# Interface mutations in a minibinder against a Brassica FF domain-containing protein

A tryptophan in a loop is the most distinctive residue of the binding site on this FF domain-containing protein from Brassica. Beside it, helices present nonpolar side chains interspersed with acidic ones.

Target sequence: MVVEACVKRTEALEVKNKIAERMLERQEAFSVENVLEILYALPEVREWSPLYEAAMETLIDNEGNRRAFVTMKTDEAKIRFLELRTKIKRDDD

Starting binder, 89 residues: SEEEVKRLKQQIKEAIAEINALMQQIKDNFIISEMNEIRLEGWAFFLRQFFQAIQDPEVTARELRKGLRFLKKLYRKVKRMIRQVKKEQ

This is the structural model for those sequences.
Amino acid sequence: MVVEACVKRTEALEVKNKIAERMLERQEAFSVENVLEILYALPEVREWSPLYEAAMETLIDNEGNRRAFVTMKTDEAKIRFLELRTKIKRDDD
Amino acid sequence: SEEEVKRLKQQIKEAIAEINALMQQIKDNFIISEMNEIRLEGWAFFLRQFFQAIQDPEVTARELRKGLRFLKKLYRKVKRMIRQVKKEQ
């Protein structure tokens, strides 16, 4: 009776944990770390540039921006998206 | 100058260490929201990239000064987070 209730609770927690793990795995495509790694790899976005600084902040703070950024199909589209959202151009100093 | 670059790199390394220590204090001492965990993760990633970037022998003093200015902004953000999470406890 008490043992059976504990077993059922444990089984329910295990199912809930598996569901949470699968949801987390789907969210990793849009994780902050993955998105910032993509930003860092963009060759036309210079480190220390105003665009790089602003892009990093907006991507950290906004999940919608992370999702949109990842969804853009080309480096050029990604950079144009960042320029639009930050109002800073890639060549700005 | 070569001396200014060396001095700026040392200042940046010290700032990164201080910011990391503060972020660890937040994680160790407070219960924080999921959004704040995401912020700490993003800031930690940035600091790792920043530390790697200053190892480049071609980095200029101008770039380092821009980076240091950003680290000061990040430091203030981390301090504000500490104030806010203390208030929420």
């Amino acid at each position: 009776m008490v043992v059976e209730a504990c077993v059922k609770r444990t089984e329910a927690l295990e199912v809930k944990n598996k569901i949470a793990e699968r949801m987390l795995e789907r969210q990793e495509a849009f994780s902050v770390e993955n998105v910032l790694e993509i930003l860092y790899a963009l060759p036309e976005v210079r480190e220390w540039s105003p665009l790089y600084e602003a892009a990093m902040e907006t991507l950290i703070d906004n999940e919608g921006n992370r999702r949109a950024f990842v969804t853009m199909k080309t480096d050029e589209a990604k950079i144009r998206f960042l320029e639009l959202r930050t109002k800073i151009k890639r060549d700005d100093d | 100058s070569e001396e200014e670059v060396k001095r700026l790199k040392q200042q940046i390394k010290e700032a990164i260490a201080e910011i990391n220590a503060l972020m660890q204090q937040i994680k160790d001492n407070f219960i924080i929201s999921e959004m704040n965990e995401i912020r700490l993760e993003g800031w930690a990633f940035f600091l790792r990239q920043f530390f790697q970037a200053i190892q480049d022998p071609e980095v200029t003093a101008r770039e380092l000064r821009k980076g240091l200015r950003f680290l000061k902004k990040l430091y203030r953000k981390v301090k504000r987070m500490i104030r806010q999470v203390k208030k929420e406890q």

All structures and mutational effects described here were computed, and none was measured experimentally. Each variant was built on and compared with the best design up to that point, called the reference.

## Helices 2 and 3 opposite target residues 53 to 61

The K77E mutation reversed the charge of a lysine in binder helix 3 that formed a salt bridge with target E57. Its predicted consequence was weakened binding, and the starting design remained the reference. The variant could not be placed reliably on the target, probably because an attractive pair had become two mutually repelling carboxylates.

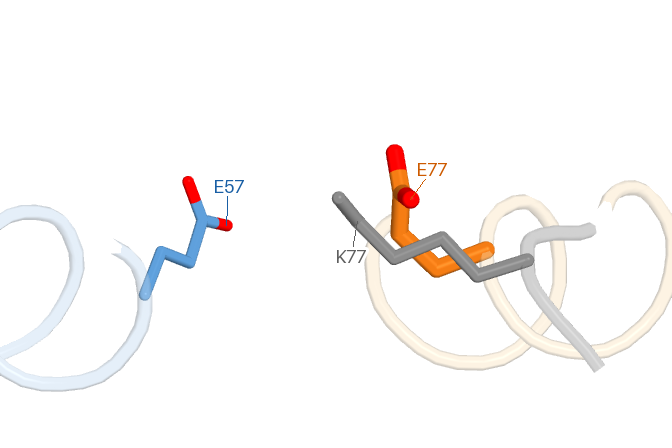
Binder K77E beside target E57, with the old side chain in gray, the new one in orange and the target in blue. Each close-up shows one of several predicted models, with close polar atoms joined by dashes; some don't hold up in repeat predictions, and the text doesn't count them.

G42A added a methyl group in helix 2, where the glycine had only grazed target V32, L36 and I60. This binder was a weaker predicted hit than the reference and was set aside. No dependable binding geometry emerged. Glycine may let the helix approach this nonpolar patch so closely that even alanine does not fit.

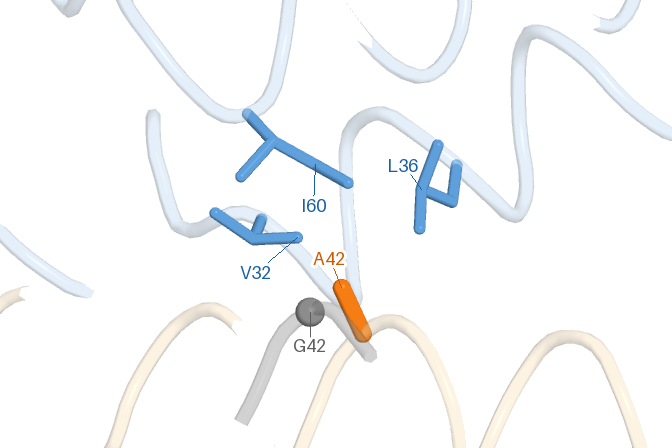
Binder G42A with target V32, L36 and I60.

F70K placed a lysine in helix 3, where the phenylalanine had rested against target E53 and M56. Against the target, the variant was predicted to perform worse than the reference, and it was dropped. Its position in the complex was uncertain. Any attraction to E53 was presumably outweighed by lost nonpolar packing and the cost of partly burying a charge.

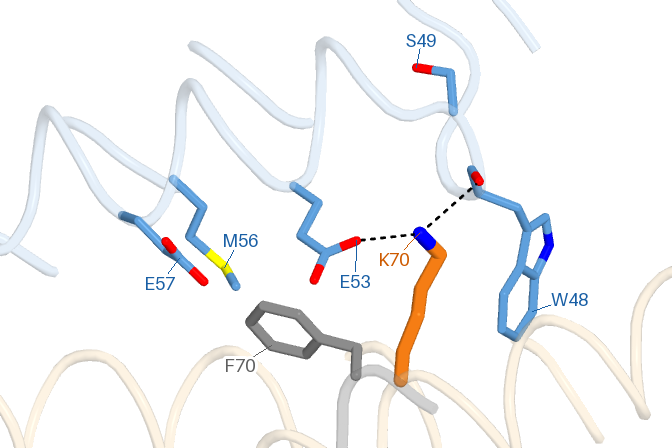
Binder F70K with target W48, S49, E53, M56 and E57.

R39S and E63D were introduced together. Binder R39, in helix 2, had lain against target I60 and paired with D61, while binder E63, in helix 3, had touched the loop tryptophan, target W48. In the model, the pair left the binder no better or worse at binding, and it was not retained. S39 hydrogen-bonded to D61, and D63 still touched W48. Binder W43 gained contacts with target E57, I60 and D61, which may have offset the lost salt bridge and some lost packing elsewhere.

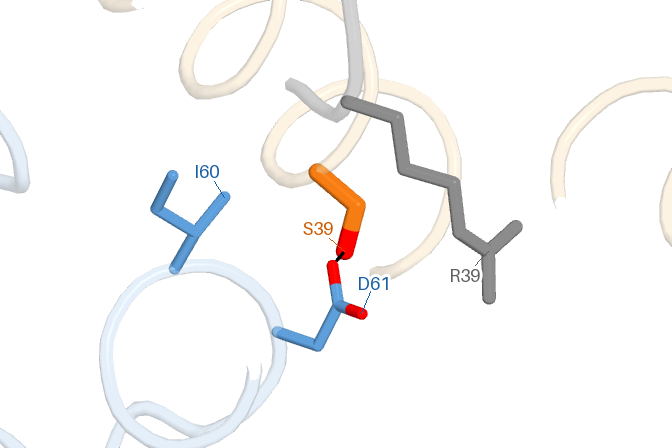
Binder R39S with target I60 and D61.

F70M exchanged the ring lying against target E53 and M56 for a flexible, nonpolar chain. Judged against the reference, the variant's predicted hold was firmer, and it became the new reference. M70 kept the E53 contact and met target W48 and Y52 in place of M56. Methionine plausibly adapted to this aromatic surface better than a rigid ring, without the charge that lysine had brought.

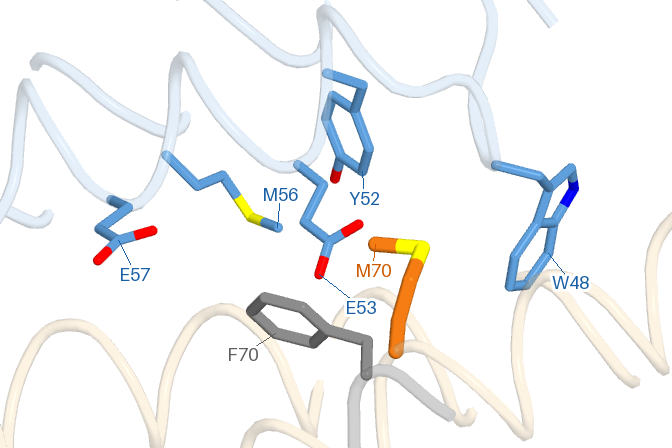
Binder F70M with target W48, Y52, E53, M56 and E57.

## Charged positions facing target E33 and W48

R48M and E63I replaced two charged binder residues with nonpolar ones. R48, in helix 2, had by now only a marginal contact with target E33, and E63 lay against target W48. With both mutations, the binder ranked far below the reference in predicted binding, and neither was kept. No credible complex was obtained. Lost attraction to an acidic surface or the poor fit of a β-branched residue in a helix could have contributed, but the two were not separated.

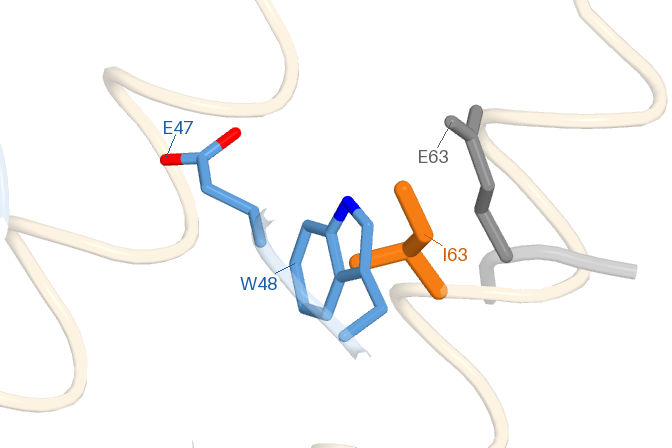
Binder E63I near target E47 and W48, with the variant superimposed on the earlier design's pose.

E41M was combined with E63L. Binder E41, in helix 2, had sat close to the like-charged target E33, and E63 again started in contact with target W48. The computed consequence was greatly weakened binding, so the reference stood. This variant also lacked a reliable placement. Both pairs with a nonpolar residue at position 63 fared badly, whereas aspartate had been tolerated. This suggested a preference for an acidic residue there, although the position was never mutated alone.

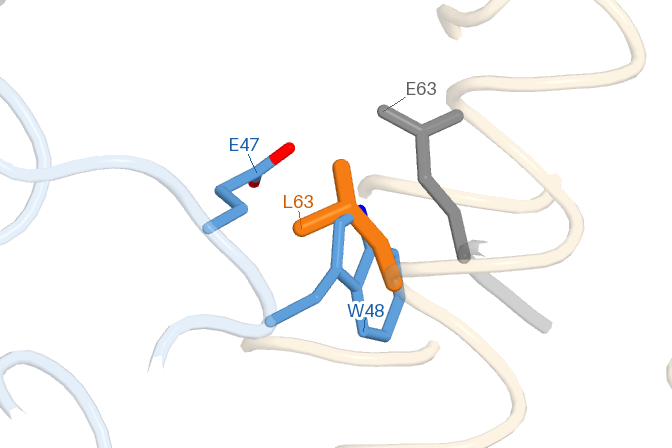
Binder E63L near target E47 and W48, with the variant overlaid on the earlier design's pose.

## The target-facing side of helix 2

Q49R lengthened a binder side chain that had scarcely reached target E37 and Y40. The resulting binder was a stronger predicted hit and replaced the reference. R49 lay against target Y40, hydrogen-bonded to it and formed a salt bridge with target E47, while binder R48 regained a salt bridge with target E33. The longer reach of arginine probably helped by turning a glancing contact with the tyrosine into a substantial one.

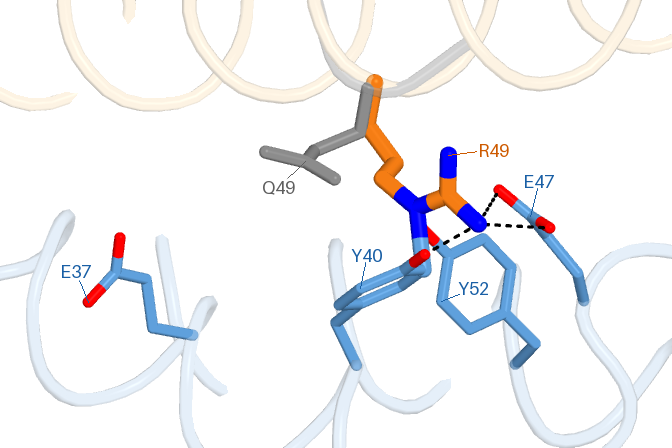
Binder Q49R with target E37, Y40, E47 and Y52.

W43I removed a binder tryptophan that only brushed target I60. Against the target, the variant performed far worse than the reference in the calculations and was discarded. It had no well-defined bound arrangement, and the sparse original contact did not explain so large a loss. The indole may have supported the binder's own structure.

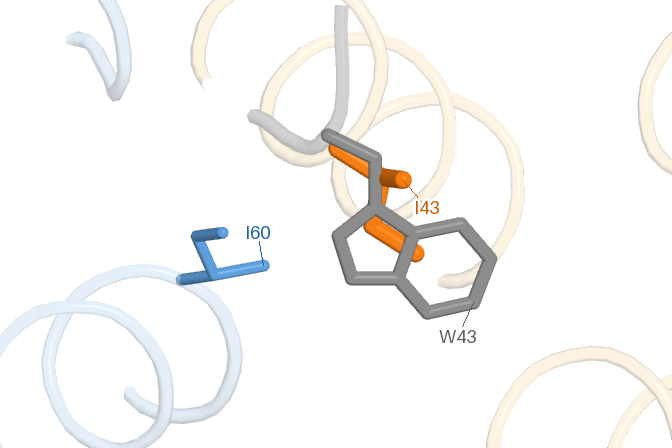
Binder W43I with target I60.

E41R reversed the charge of the binder glutamate that pressed against target E33. In the model, it left the binder far better at binding, and it was carried forward. R41 formed a salt bridge with E33 and packed against both that residue and target V32, while binder R48 lost its bridge to E33. The likely explanation was that one mutation both removed a repulsion and supplied an attraction.

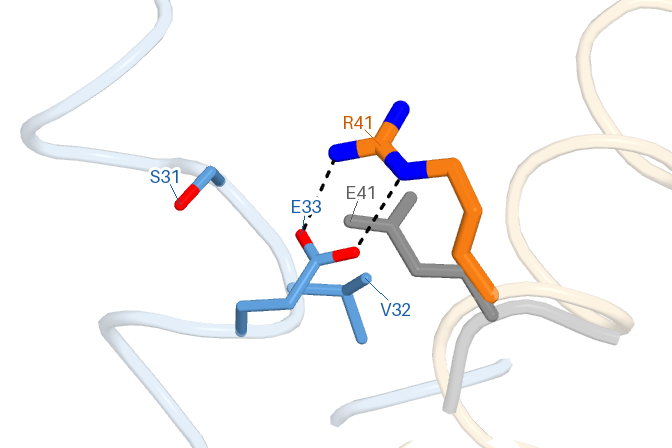
Binder E41R with target S31, V32 and E33.

F46R and R49P were tested together. In the current reference, binder F46 contacted target M56, and binder R49 was paired with target E37. The variant's predicted hold was looser than that of the reference, which was retained. R46 still touched M56, P49 met target Y40, and binder W43 and F45 gained contacts with target I60 and Y40, respectively. These additions may have been outweighed by a charge in a nonpolar site, the lost salt bridge or proline's tendency to distort a helix.

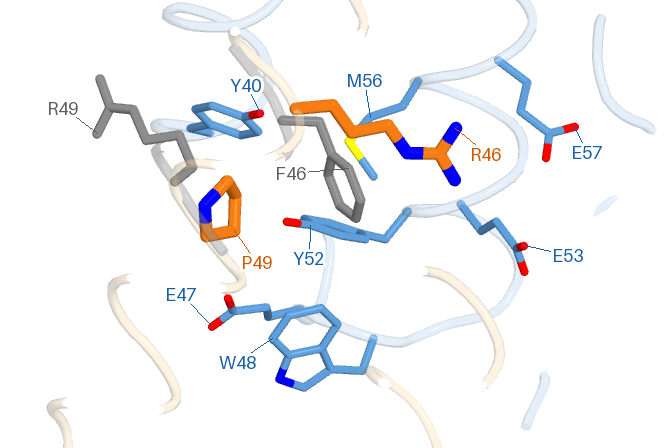
Binder F46R and R49P with target residues including Y40, E47, Y52 and M56.

F50T and A53L shrank one binder side chain and enlarged another a helical turn away, both of which had touched target W48. With this pair, the binder ranked above the reference in predicted binding, and both mutations were adopted. T50 and L53 stayed against W48, and L53 also reached target E47. Binder F46 gained packing with target W48 and Y52, as did binder F45 with target Y40, although R49 lost its bridge to target E37. Redistributing bulk may have seated the helix more snugly, but neither mutation could be credited alone.

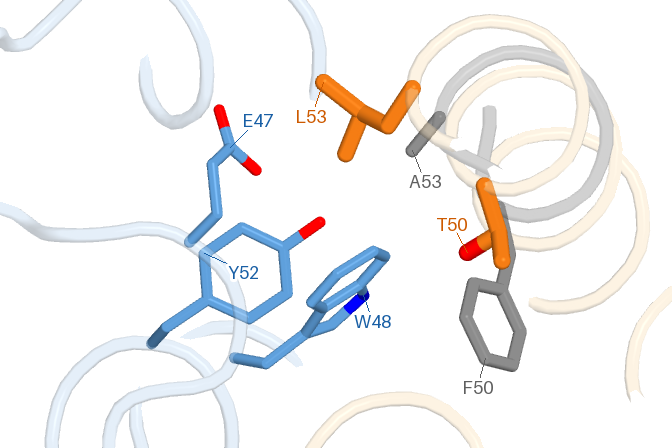
Binder F50T and A53L with target E47, W48 and Y52.

R49F substituted an aromatic ring for the arginine, which now rested on target Y40 and paired with E47. The predicted consequence was preserved binding, and arginine was kept. F49 maintained the Y40 contact without a salt bridge, and binder M70 gained a contact with target M56. Packing a large side chain against the tyrosine therefore seemed sufficient here, with or without a charge.

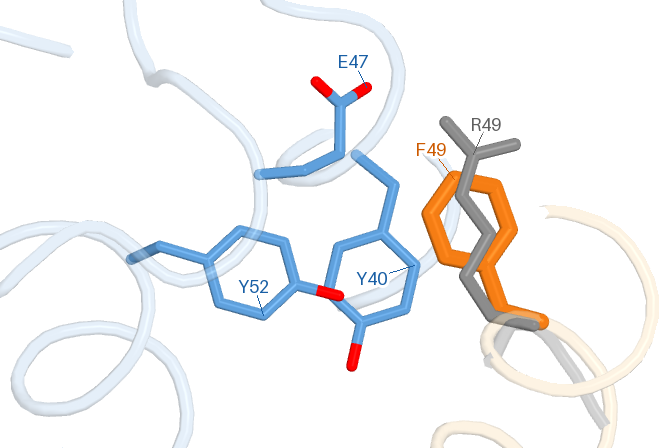
Binder R49F with target Y40, E47 and Y52.

## Flanking positions in helices 3 and 2

L64Y enlarged a helix 3 residue that had made only slight contact with target W48. The binder was a comparable predicted hit to the reference, which did not change. Y64 and binder V59 both settled against W48, and binder K66 paired with target D93. The tryptophan may already have been covered well enough that further contacts added little.

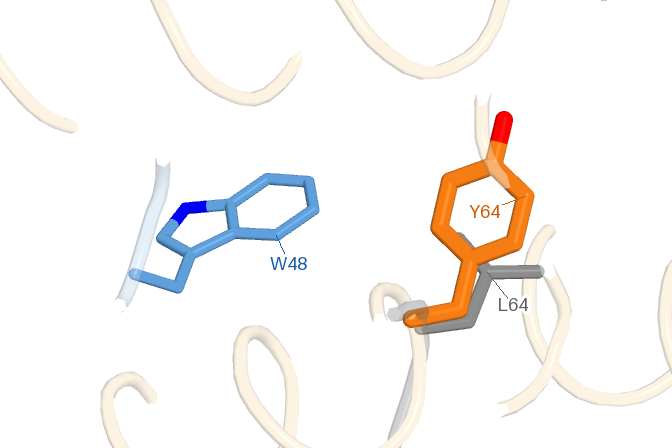
Binder L64Y with target W48.

K73R altered a helix 3 lysine that lay along target E53 and formed a salt bridge with it. Against the target, the variant was predicted to perform on par with the reference, and it was not adopted. R73 reproduced both interactions, and binder M70 again reached target M56. Either long, positive side chain apparently suited this glutamate.

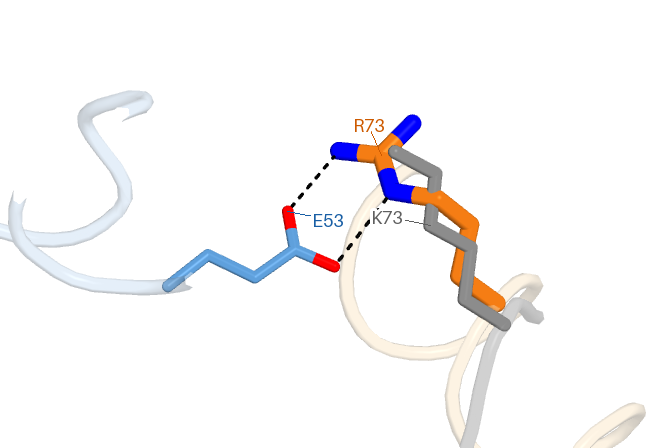
Binder K73R with target E53.

I38L shifted the branch point of a helix 2 side chain in contact with target V32. In the model, it left binding neither better nor worse, and isoleucine stayed. L38 still touched V32, while binder R41 lost its contact there and binder K66 paired with target D93. The site appeared to accept either aliphatic shape.

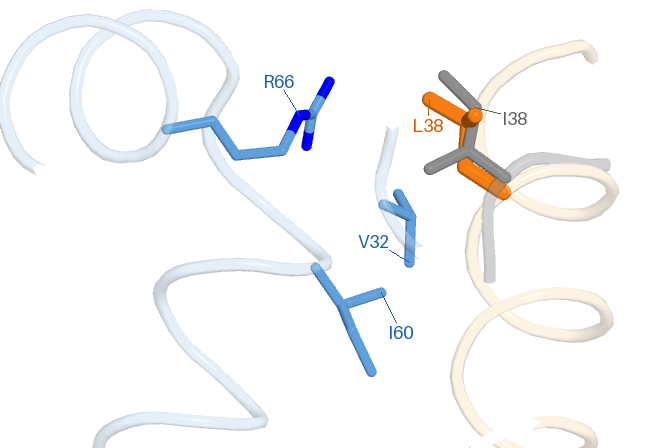
Binder I38L with target V32, I60 and R66.

## The interface as a whole

The best design carried E41R, Q49R, F50T, A53L and F70M. Its predicted binding was far better than that of the starting design, and its interface was modelled with confidence.

Final sequence: SEEEVKRLKQQIKEAIAEINALMQQIKDNFIISEMNEIRLRGWAFFLRRTFQLIQDPEVTARELRKGLRMLKKLYRKVKRMIRQVKKEQ

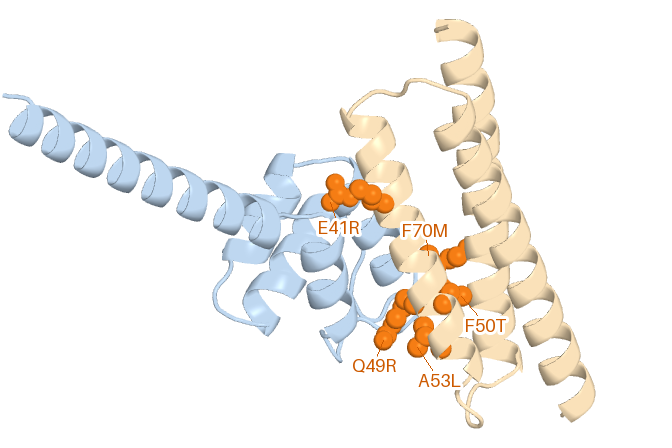
The final complex, with the target in pale blue, the binder in pale orange and side chains that differ from the start as orange spheres.

The predictions favored a largely nonpolar center. Binder F45 lay across target L36 and Y40, and binder F46, T50, L53 and a flexible M70 gathered around target W48. Position 49 was best served by a large side chain against target Y40, either arginine or phenylalanine. Around this center, the models favored positive binder residues opposite the target's acids: R41 at E33, K77 at E57, and lysine or arginine at position 73 against E53. Binder R39 paired with target D61, although serine was tolerated there alongside E63D.

The predictions argued against glutamate at binder positions 41 and 77, lysine at 70, enlarging G42 even to alanine, and exchanging W43 for isoleucine. Less certainly, because the mutations came in pairs, they also disfavored nonpolar residues at 63, methionine at 41 or 48, arginine at 46 and proline at 49.